# Side-chain edits in a minibinder against a molybdenum cofactor carrier

The target was the molybdenum cofactor carrier from a Bacteroidota bacterium.

Target sequence: MTLKKIISGGQSGVDRAALDVALKYNISCGGWCPKGRRAEDGPIEERYPLQEAEDEKYETRTRLNVLSSDATLILFQTVPDKGTILTKELTKACAKPLLEVDLKESWKYTLQKTMGWLENHQVKTLNIAGPRESNSPGVYSTAFRFLERLVTFDIN

Starting binder sequence: NNEEEIERLRRELRRLRREYRRLQEAKARVPKGSPEYRELKRQIFRVMREFVEVKEREERRLAQ

The two are predicted to dock like this:
Amino acid sequence: MTLKKIISGGQSGVDRAALDVALKYNISCGGWCPKGRRAEDGPIEERYPLQEAEDEKYETRTRLNVLSSDATLILFQTVPDKGTILTKELTKACAKPLLEVDLKESWKYTLQKTMGWLENHQVKTLNIAGPRESNSPGVYSTAFRFLERLVTFDIN
Amino acid sequence: NNEEEIERLRRELRRLRREYRRLQEAKARVPKGSPEYRELKRQIFRVMREFVEVKEREERRLAQ
Repeated sequence: MTLKKIISGGQSGVDRAALDVALKYNISCGGWCPKGRRAEDGPIEERYPLQEAEDEKYETRTRLNVLSSDATLILFQTVPDKGTILTKELTKACAKPLLEVDLKESWKYTLQKTMGWLENHQVKTLNIAGPRESNSPGVYSTAFRFLERLVTFDIN
Repeated sequence: NNEEEIERLRRELRRLRREYRRLQEAKARVPKGSPEYRELKRQIFRVMREFVEVKEREERRLAQ
């Protein structure tokens, strides 16, 4: 696994956890956000190095993030929300590798599966997606911990 | 004691990370699909499994 960059849409929840983990461990990060840096908790802070898509629609930036990455990792802890389902459908339509991880499953099993998947697909730029915080309360913290385990395997 | 065991586990995690990087560097120097490439990939997966096992033990100790 030689992950070089993490991208997301910058939304609360899983998207934000991905960016925060990348910043904490000095991993290159970025991605596309809606025009106006739109998110449910207000405009996305400038410290997140996101590019604005052409319009304010979440679908537009989601498509760009799928297309701009080697693969998409979806993290969820209950039932996927509408935005997460959209990401799944867009990834399949683009014929890009997709892995879905239920954060309620044993992290030992899901971490090993994720590490192997990243290796098998030689993923360098990873798109990370999942529900927004309001639709899955606590998902930011759970995603943050999982992603922290994942990225610290390859640090030093 | 618990602190000593946590530090031992952390040393093992660091060793596994070094071995992982060494294997990745070696794999980058051999032809994809070669017997050497396949063997290095097998060793990488073994290191991944070991890392996850050691990481779980470290986290259990930290939770105590």

All structures and binding effects described here, however plausible, were computed and not measured.

## The first helix and the target's chain ends

The first mutant, Tyr20→Phe + Lys27→Phe, was predicted to impair binding severely. In the parent, the starting design, binder Tyr20 lay against target Met1 and Phe153 and hydrogen-bonded to the Met1 backbone, while Lys27 formed a salt bridge with target Glu119. The edits removed a hydroxyl and a positive charge, and the mutant could not be placed reliably on the target. Either loss may have mattered.

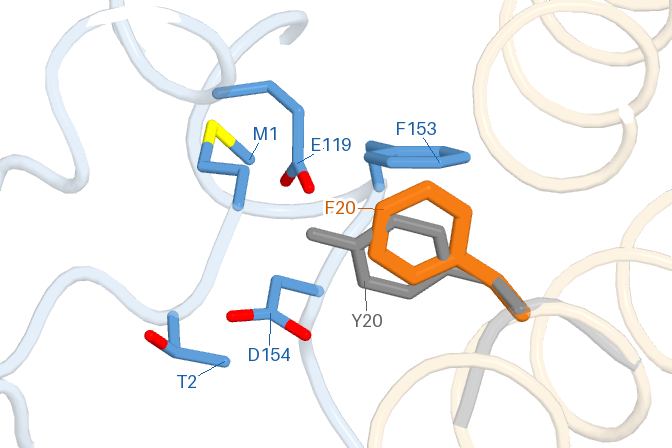
Tyr20→Phe superimposed on the parent near target Met1, Glu119 and Phe153, with the old side chain gray, the new one orange and target residues blue. The close-ups each come from a single predicted structure, whose polar contacts are dashed; the text goes by what most predictions agree on, which may be fewer bonds.

Arg17→Leu + Arg21→Lys came out far behind in the prediction. Binder Arg17 had touched target Phe153 and donated a hydrogen bond to the Thr152 backbone, and Arg21 had rested on target Asn156. A leucine side chain cannot donate such a bond, and lysine keeps arginine's charge without its broad, flat tip. No dependable binding mode emerged, so the two effects could not be separated.

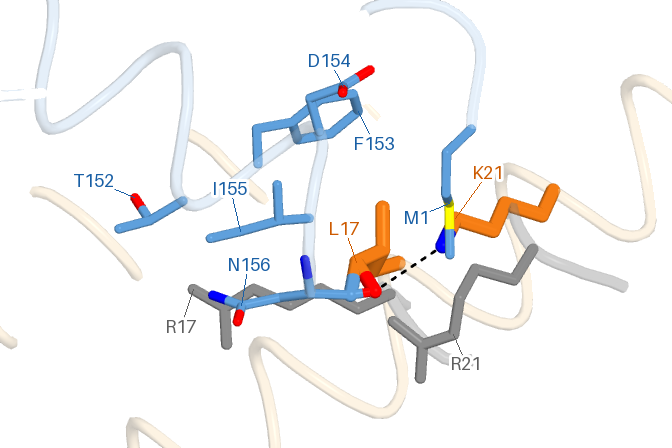
Arg17→Leu + Arg21→Lys near target Thr152, Phe153 and Asn156.

Arg17→Trp + Lys41→Trp underperformed badly in silico. The parent's Arg17 had bonded to the target's Thr152 backbone, and its Lys41 to target Asn120. The mutant was modelled in a different position, with Trp17 against target Glu54, Asp55 and Thr60, and Trp41 against Leu90 and Ala93. Bulky rings in place of flexible polar side chains probably suited the original site poorly.

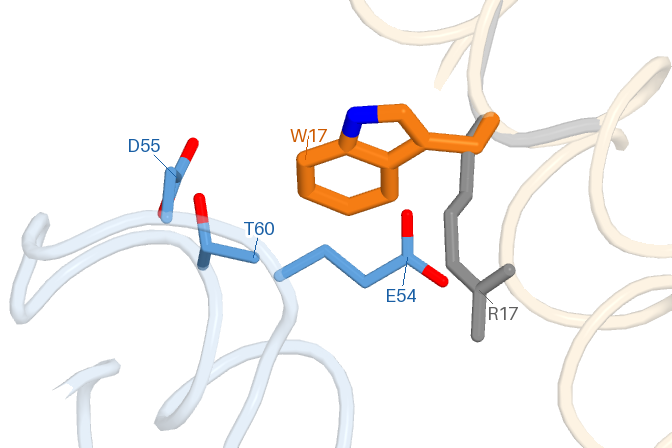
Arg17→Trp, with the two designs superimposed, beside target Glu54, Asp55 and Thr60.

## The second helix and the connecting loop

The single edit Phe51→Leu was predicted to be deleterious. Both side chains touched target Phe153, but the surroundings changed: binder Tyr20 lost target Met1, and Val52 lost Met115. Binder Arg17 gained contacts along target Phe153, Asp154 and Ile155, which evidently did not compensate. Leucine is hydrophobic but lacks a flat face, and the result suggested that an aromatic ring fitted better against Phe153.

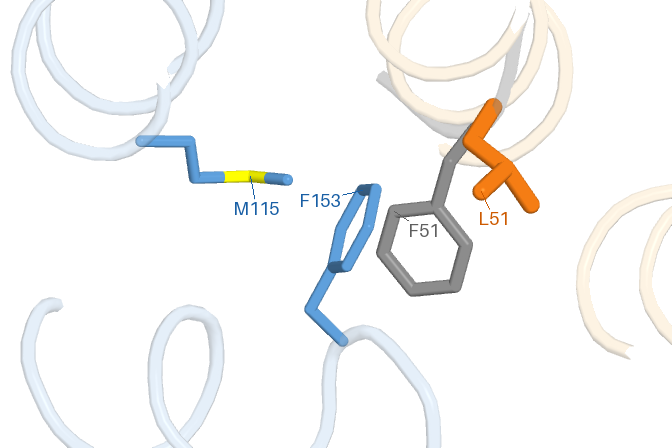
Phe51→Leu beside target Met115 and Phe153.

Val52→Ile + Glu53→Met was predicted to be neutral. Binder Ile52 touched the same target residues as valine had (Lys108, Leu111, Gln112 and Met115), so this patch seemed to have room for an extra carbon. Met53 gave up the salt bridge to target Lys108 and found no lasting partner, and binder Glu59 packed less against target Arg149. The lost bridge may have been dispensable because binder Glu56 also paired with Lys108. Neither edit was kept.

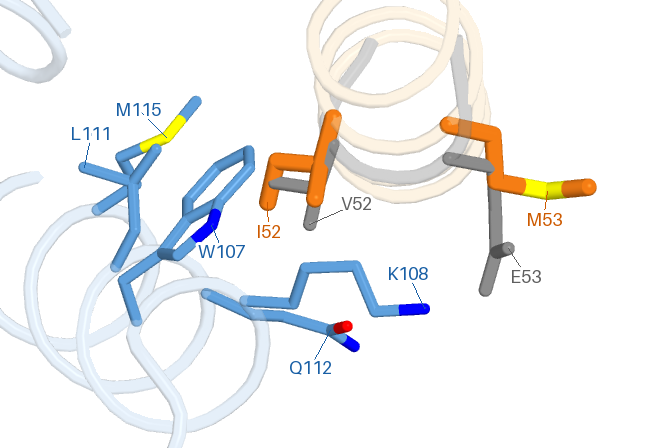
Val52→Ile + Glu53→Met near target Lys108, Leu111, Gln112 and Met115.

Lys32→Val outperformed the parent in silico. Position 32 lay in the binder's loop between the helices, and neither lysine nor valine made persistent contact with the target. The interface contacts therefore did not explain the gain, although an effect on the loop's shape or the binder's overall charge was possible. This mutant became the parent.

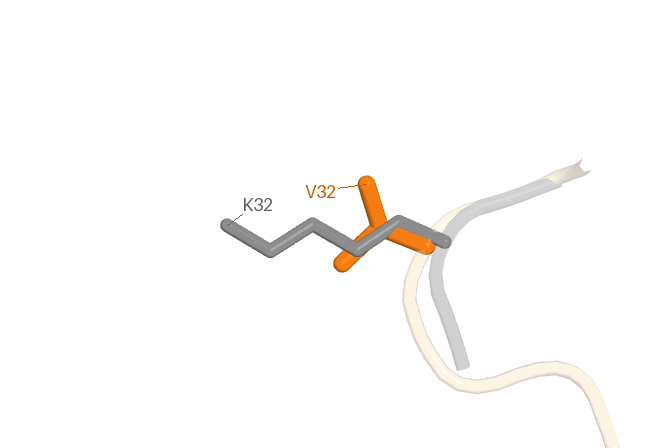
Lys32→Val, with no target residue near enough to be drawn.

## Around target Glu119 and Phe153

Lys41→Ser + Phe45→Leu was far inferior by the score. Binder Lys41 had hydrogen-bonded to target Asn120, whereas the much shorter serine no longer engaged the target. Phe45 had covered target Gly116 and Glu119, and leucine retained only Glu119. Glycine leaves a shallow hollow on a helix that a ring can cover well. Both edits thus thinned the same end of the interface, and a new bond from binder Arg17 to the target's Phe153 backbone did not make up for it.

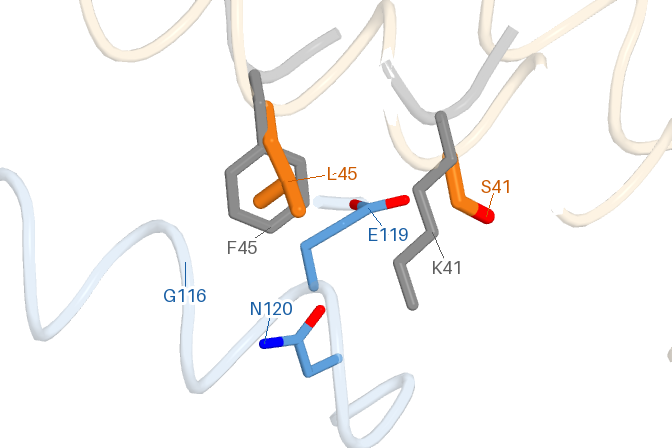
Lys41→Ser + Phe45→Leu facing target Gly116, Glu119 and Asn120.

With Gln24→Arg, the prediction was essentially unchanged. Binder Gln24 had touched target Thr2 and hydrogen-bonded to Glu119. Arginine instead lay along Met1 and Thr2, bonded to Thr2 and formed a salt bridge with Asp154, while binder Tyr20 picked up a bond to Glu119. Exposed polar groups give up water to pair with each other, which may be why the added interactions brought no net gain. The parent kept Gln24.

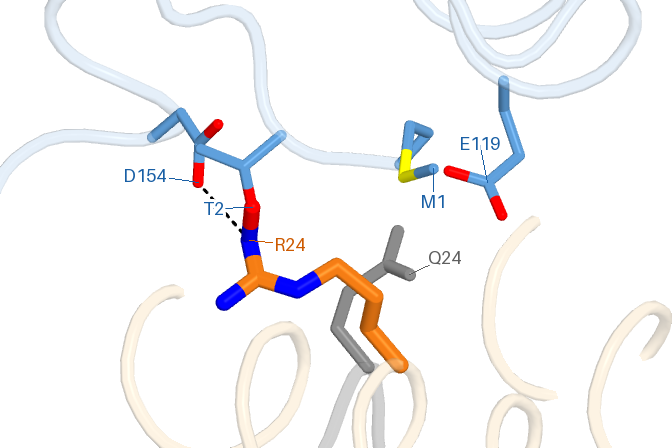
Gln24→Arg among target Met1, Thr2, Glu119 and Asp154.

Tyr20→Asn + Phe51→Tyr was predicted to improve binding. Binder Asn20 still touched target Phe153 but lost tyrosine's contacts with Met1, including the backbone hydrogen bond, which was therefore not essential here. Tyr51 kept a ring against Phe153, and binder Val47 now reached that residue too. A smaller side chain at 20 may have let the helices close around Phe153, though neither edit could be credited alone. Both joined Val32 in the new parent.

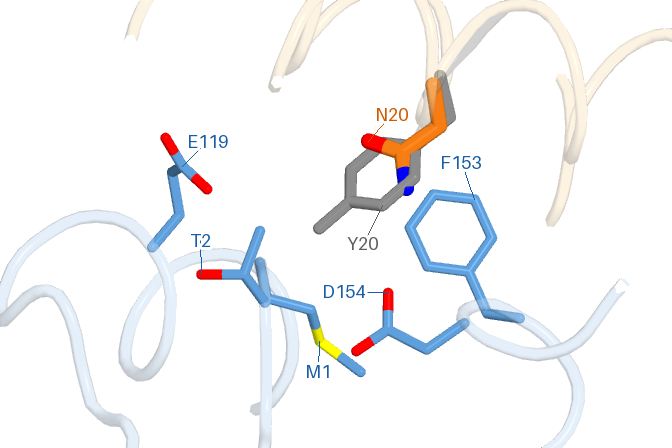
Tyr20→Asn near target Met1, Glu119 and Phe153.

Phe45→Leu + Arg46→Glu came out level with the parent in the prediction and was not kept. Binder Leu45 again held target Glu119 and lost Gly116, and Val52 slipped off target Met115. Position 46 had no stable target partner with either charge. Since leucine was tolerated here, Lys41→Ser became the likelier cause of the earlier large drop, although the parents and accompanying edits differed.

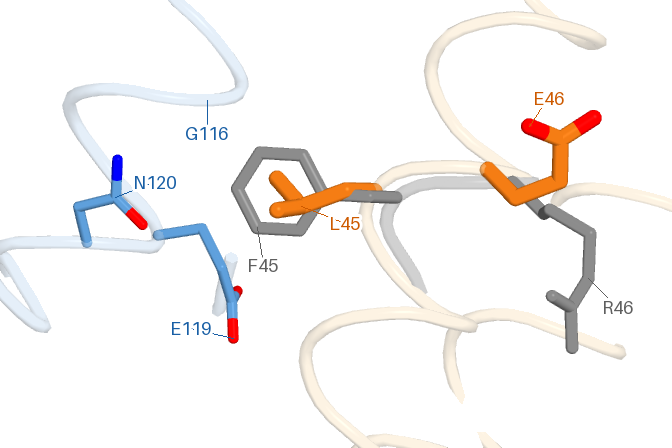
Phe45→Leu + Arg46→Glu near target Gly116, Glu119 and Asn120.

## Target Trp107 and the C-terminal tail

Lys55→Leu + Glu56→Ala was predicted to have little effect on binding. Binder Leu55 lay on target Trp107, as lysine had, and also reached Arg149. Ala56 still touched Trp107 and Lys108 but could not form the salt bridge to Lys108. Added nonpolar contact may have offset that loss, or binder Glu53 may have sufficed as the lysine's partner. The parent was retained.

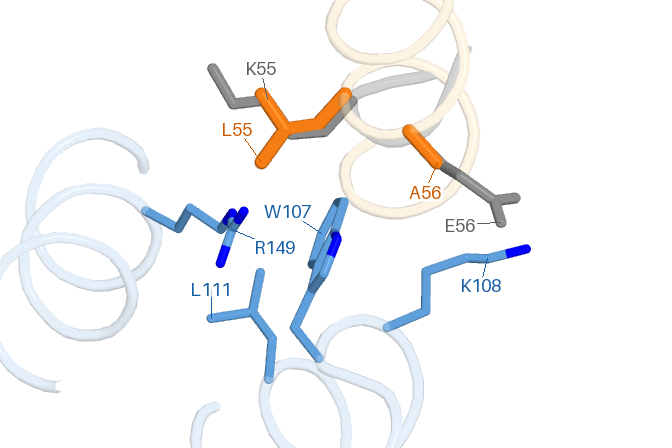
Lys55→Leu + Glu56→Ala beside target Trp107, Lys108 and Arg149.

Arg17→His came out behind in the prediction. In this parent, binder Arg17 simply rested on target Phe153. Histidine hydrogen-bonded to the backbone of Phe153 and Ile155 and touched Asp154, Ile155 and Asn156, but binder Val47 lost its contact with Phe153. Nonpolar packing around that ring appeared to be worth more than extra bonds to a chain end that was probably mobile.

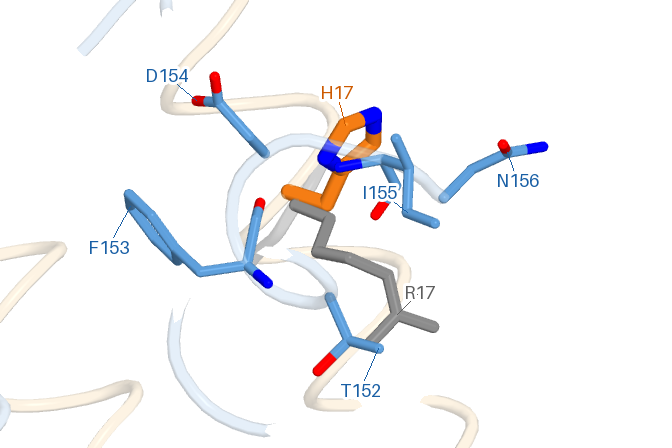
Arg17→His along the target's tail from Thr152 to Asn156.

## The centre of the interface and its flanks

Met48→Phe + Tyr51→Asn was predicted to be strongly deleterious. Binder Met48 had spanned target Met115, Glu119 and Phe153, with Tyr51 also against Phe153. The mutant yielded no trustworthy complex. A rigid ring at 48 may have crowded the centre, and a small amide at 51 may have left Phe153 poorly covered, but the pair did not show which mattered more.

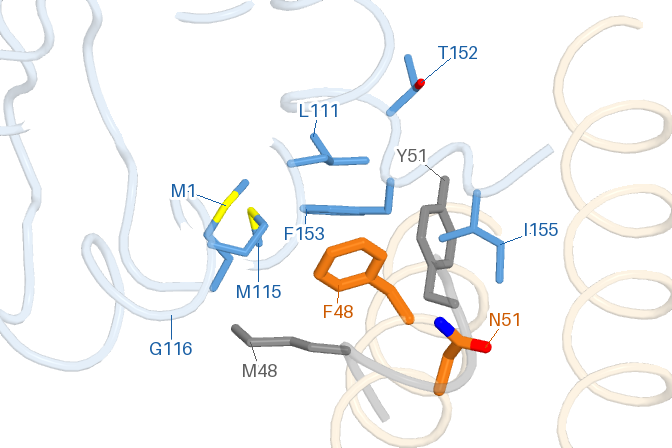
Met48→Phe + Tyr51→Asn near target Met115, Gly116 and Phe153.

Met48→Glu underperformed by a wide margin in silico. The modelling settled on no clear placement, but this time a single edit was responsible. In the parent's arrangement, the binder's new carboxylate would have sat against the nonpolar target Met115 and Phe153 and close to the like charge of Glu119. Loss of water and charge repulsion were both plausible costs.

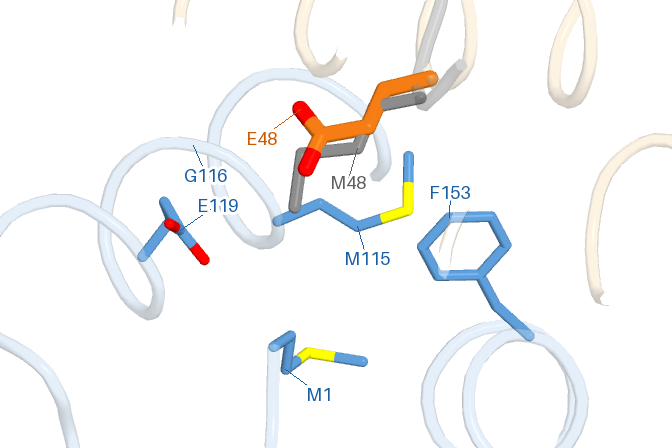
Met48→Glu facing target Met115, Glu119 and Phe153.

Arg21→Thr + Tyr51→Leu fell far behind the parent in the prediction. Binder Arg21 had lain against target Asn156 and hydrogen-bonded to it, a reach that threonine probably could not match. Leu51 again removed the ring facing target Phe153. No convincing complex was obtained. The result agreed with the earlier cost of leucine at 51, though the edit at 21 may have added to it.

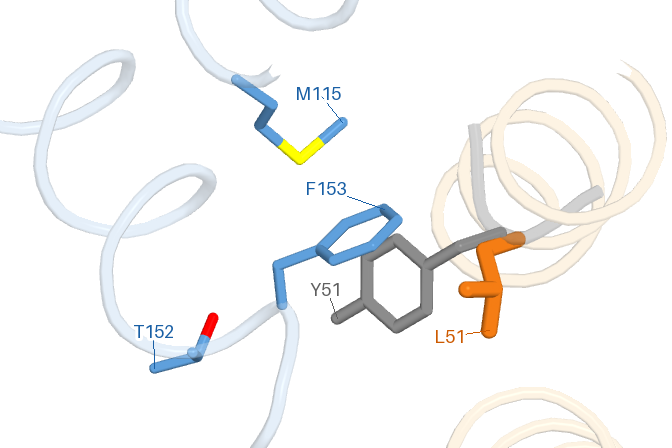
Tyr51→Leu beside target Met115, Thr152 and Phe153.

Lys41→Gln + Glu59→Lys was predicted to impair binding greatly. The edits struck opposite ends of the binder's second helix, where Lys41 had bonded to target Asn120, and Glu59 had touched Trp107 and formed a salt bridge with Arg149. Glutamine is shorter than lysine and uncharged, while Lys59 would have put a positive charge beside Arg149. Either could have caused the loss of a well-defined binding mode.

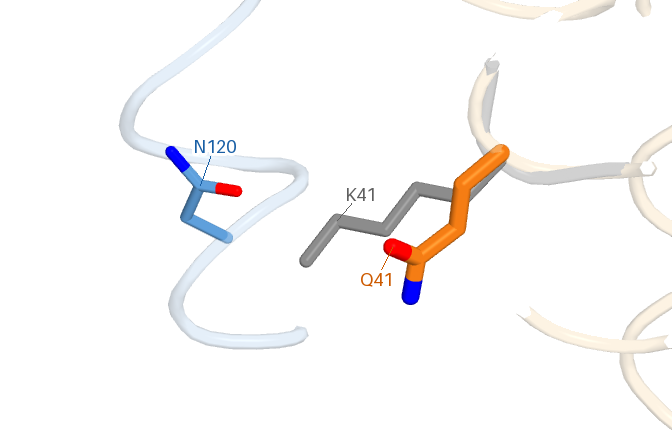
Lys41→Gln superimposed on the parent beside target Asn120.

Arg49→Leu + Val52→Ile proved much inferior by the score. Binder Arg49 had rested on target Gln112, next to the patch occupied by Val52, and the mutant's position on the target was left uncertain. Ile52 had been tolerated in an earlier parent, so suspicion fell on Leu49, which lacked arginine's length and polar tip. A poor fit between the two branched side chains was also possible.

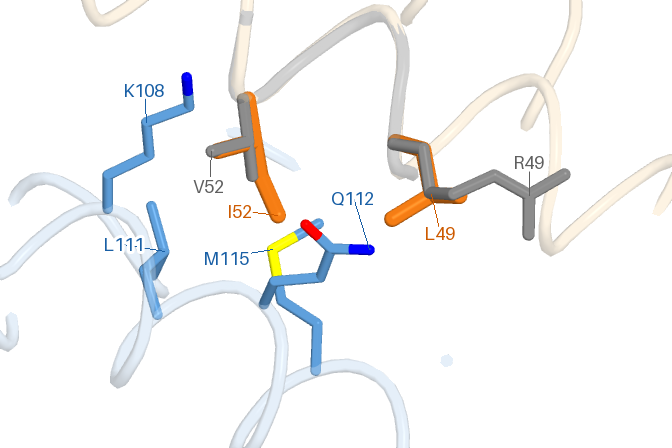
Arg49→Leu + Val52→Ile superimposed on the parent near target Lys108, Leu111, Gln112 and Met115.

Ile44→Leu + Met48→Ile performed about as well as the parent in silico. Binder Leu44 kept isoleucine's contact with target Glu119. Ile48 held Met115 and gained Gln112 while losing Glu119 and Phe153, and binder Asn20 gained a hydrogen bond to the target's Met1 backbone. Position 48 thus seemed to accept another aliphatic side chain, even with altered contacts. Neither edit was carried forward.

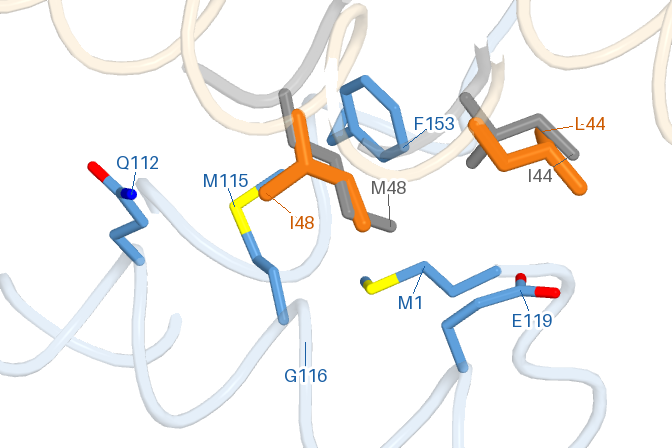
Ile44→Leu + Met48→Ile near target Gln112, Met115, Glu119 and Phe153.

## What the predictions favored

The best design carried Tyr20→Asn + Lys32→Val + Phe51→Tyr. It came out far ahead of the starting design in the prediction, with a confidently modelled interface.

Final binder sequence: NNEEEIERLRRELRRLRRENRRLQEAKARVPVGSPEYRELKRQIFRVMREYVEVKEREERRLAQ

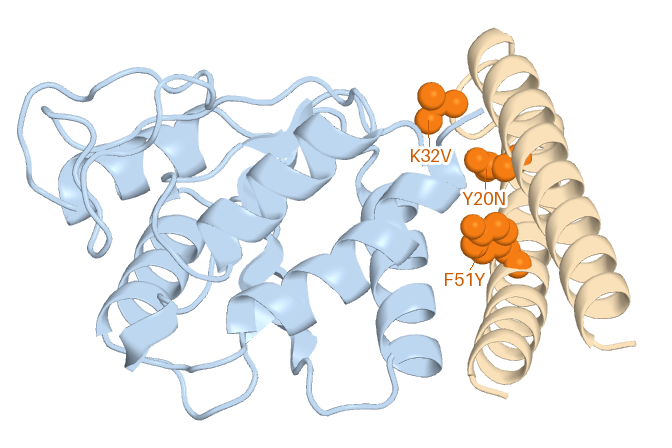
The final complex, with the target pale blue, the binder pale orange and the side chains that differ from the start as orange spheres.

The predictions favored close packing around target Phe153, supplied by binder Arg17, Asn20, Val47, Met48 and Tyr51. Position 51 did best with an aromatic ring, and tyrosine there was beneficial together with asparagine at 20. Position 48 suited methionine or isoleucine against target Met115, and position 52 a branched nonpolar side chain against Leu111 and Met115. Val32 helped without touching the target.

Around this centre, the predictions favored keeping long polar side chains: binder Arg17 and Arg21 at the target's tail, Lys27 at Glu119, Lys41 at Asn120, Arg49 at Gln112 and Glu59 at Arg149. Only Arg17 was tested alone, so support for the others was indirect. Binder positions 24, 44 to 46, 53, 55 and 56 appeared more forgiving, and either salt bridge to target Lys108 could be given up in the pairs tried.

The predictions argued most directly against a negative charge at binder position 48, leucine at 51, and trading packing on target Phe153 for extra hydrogen bonds to the tail.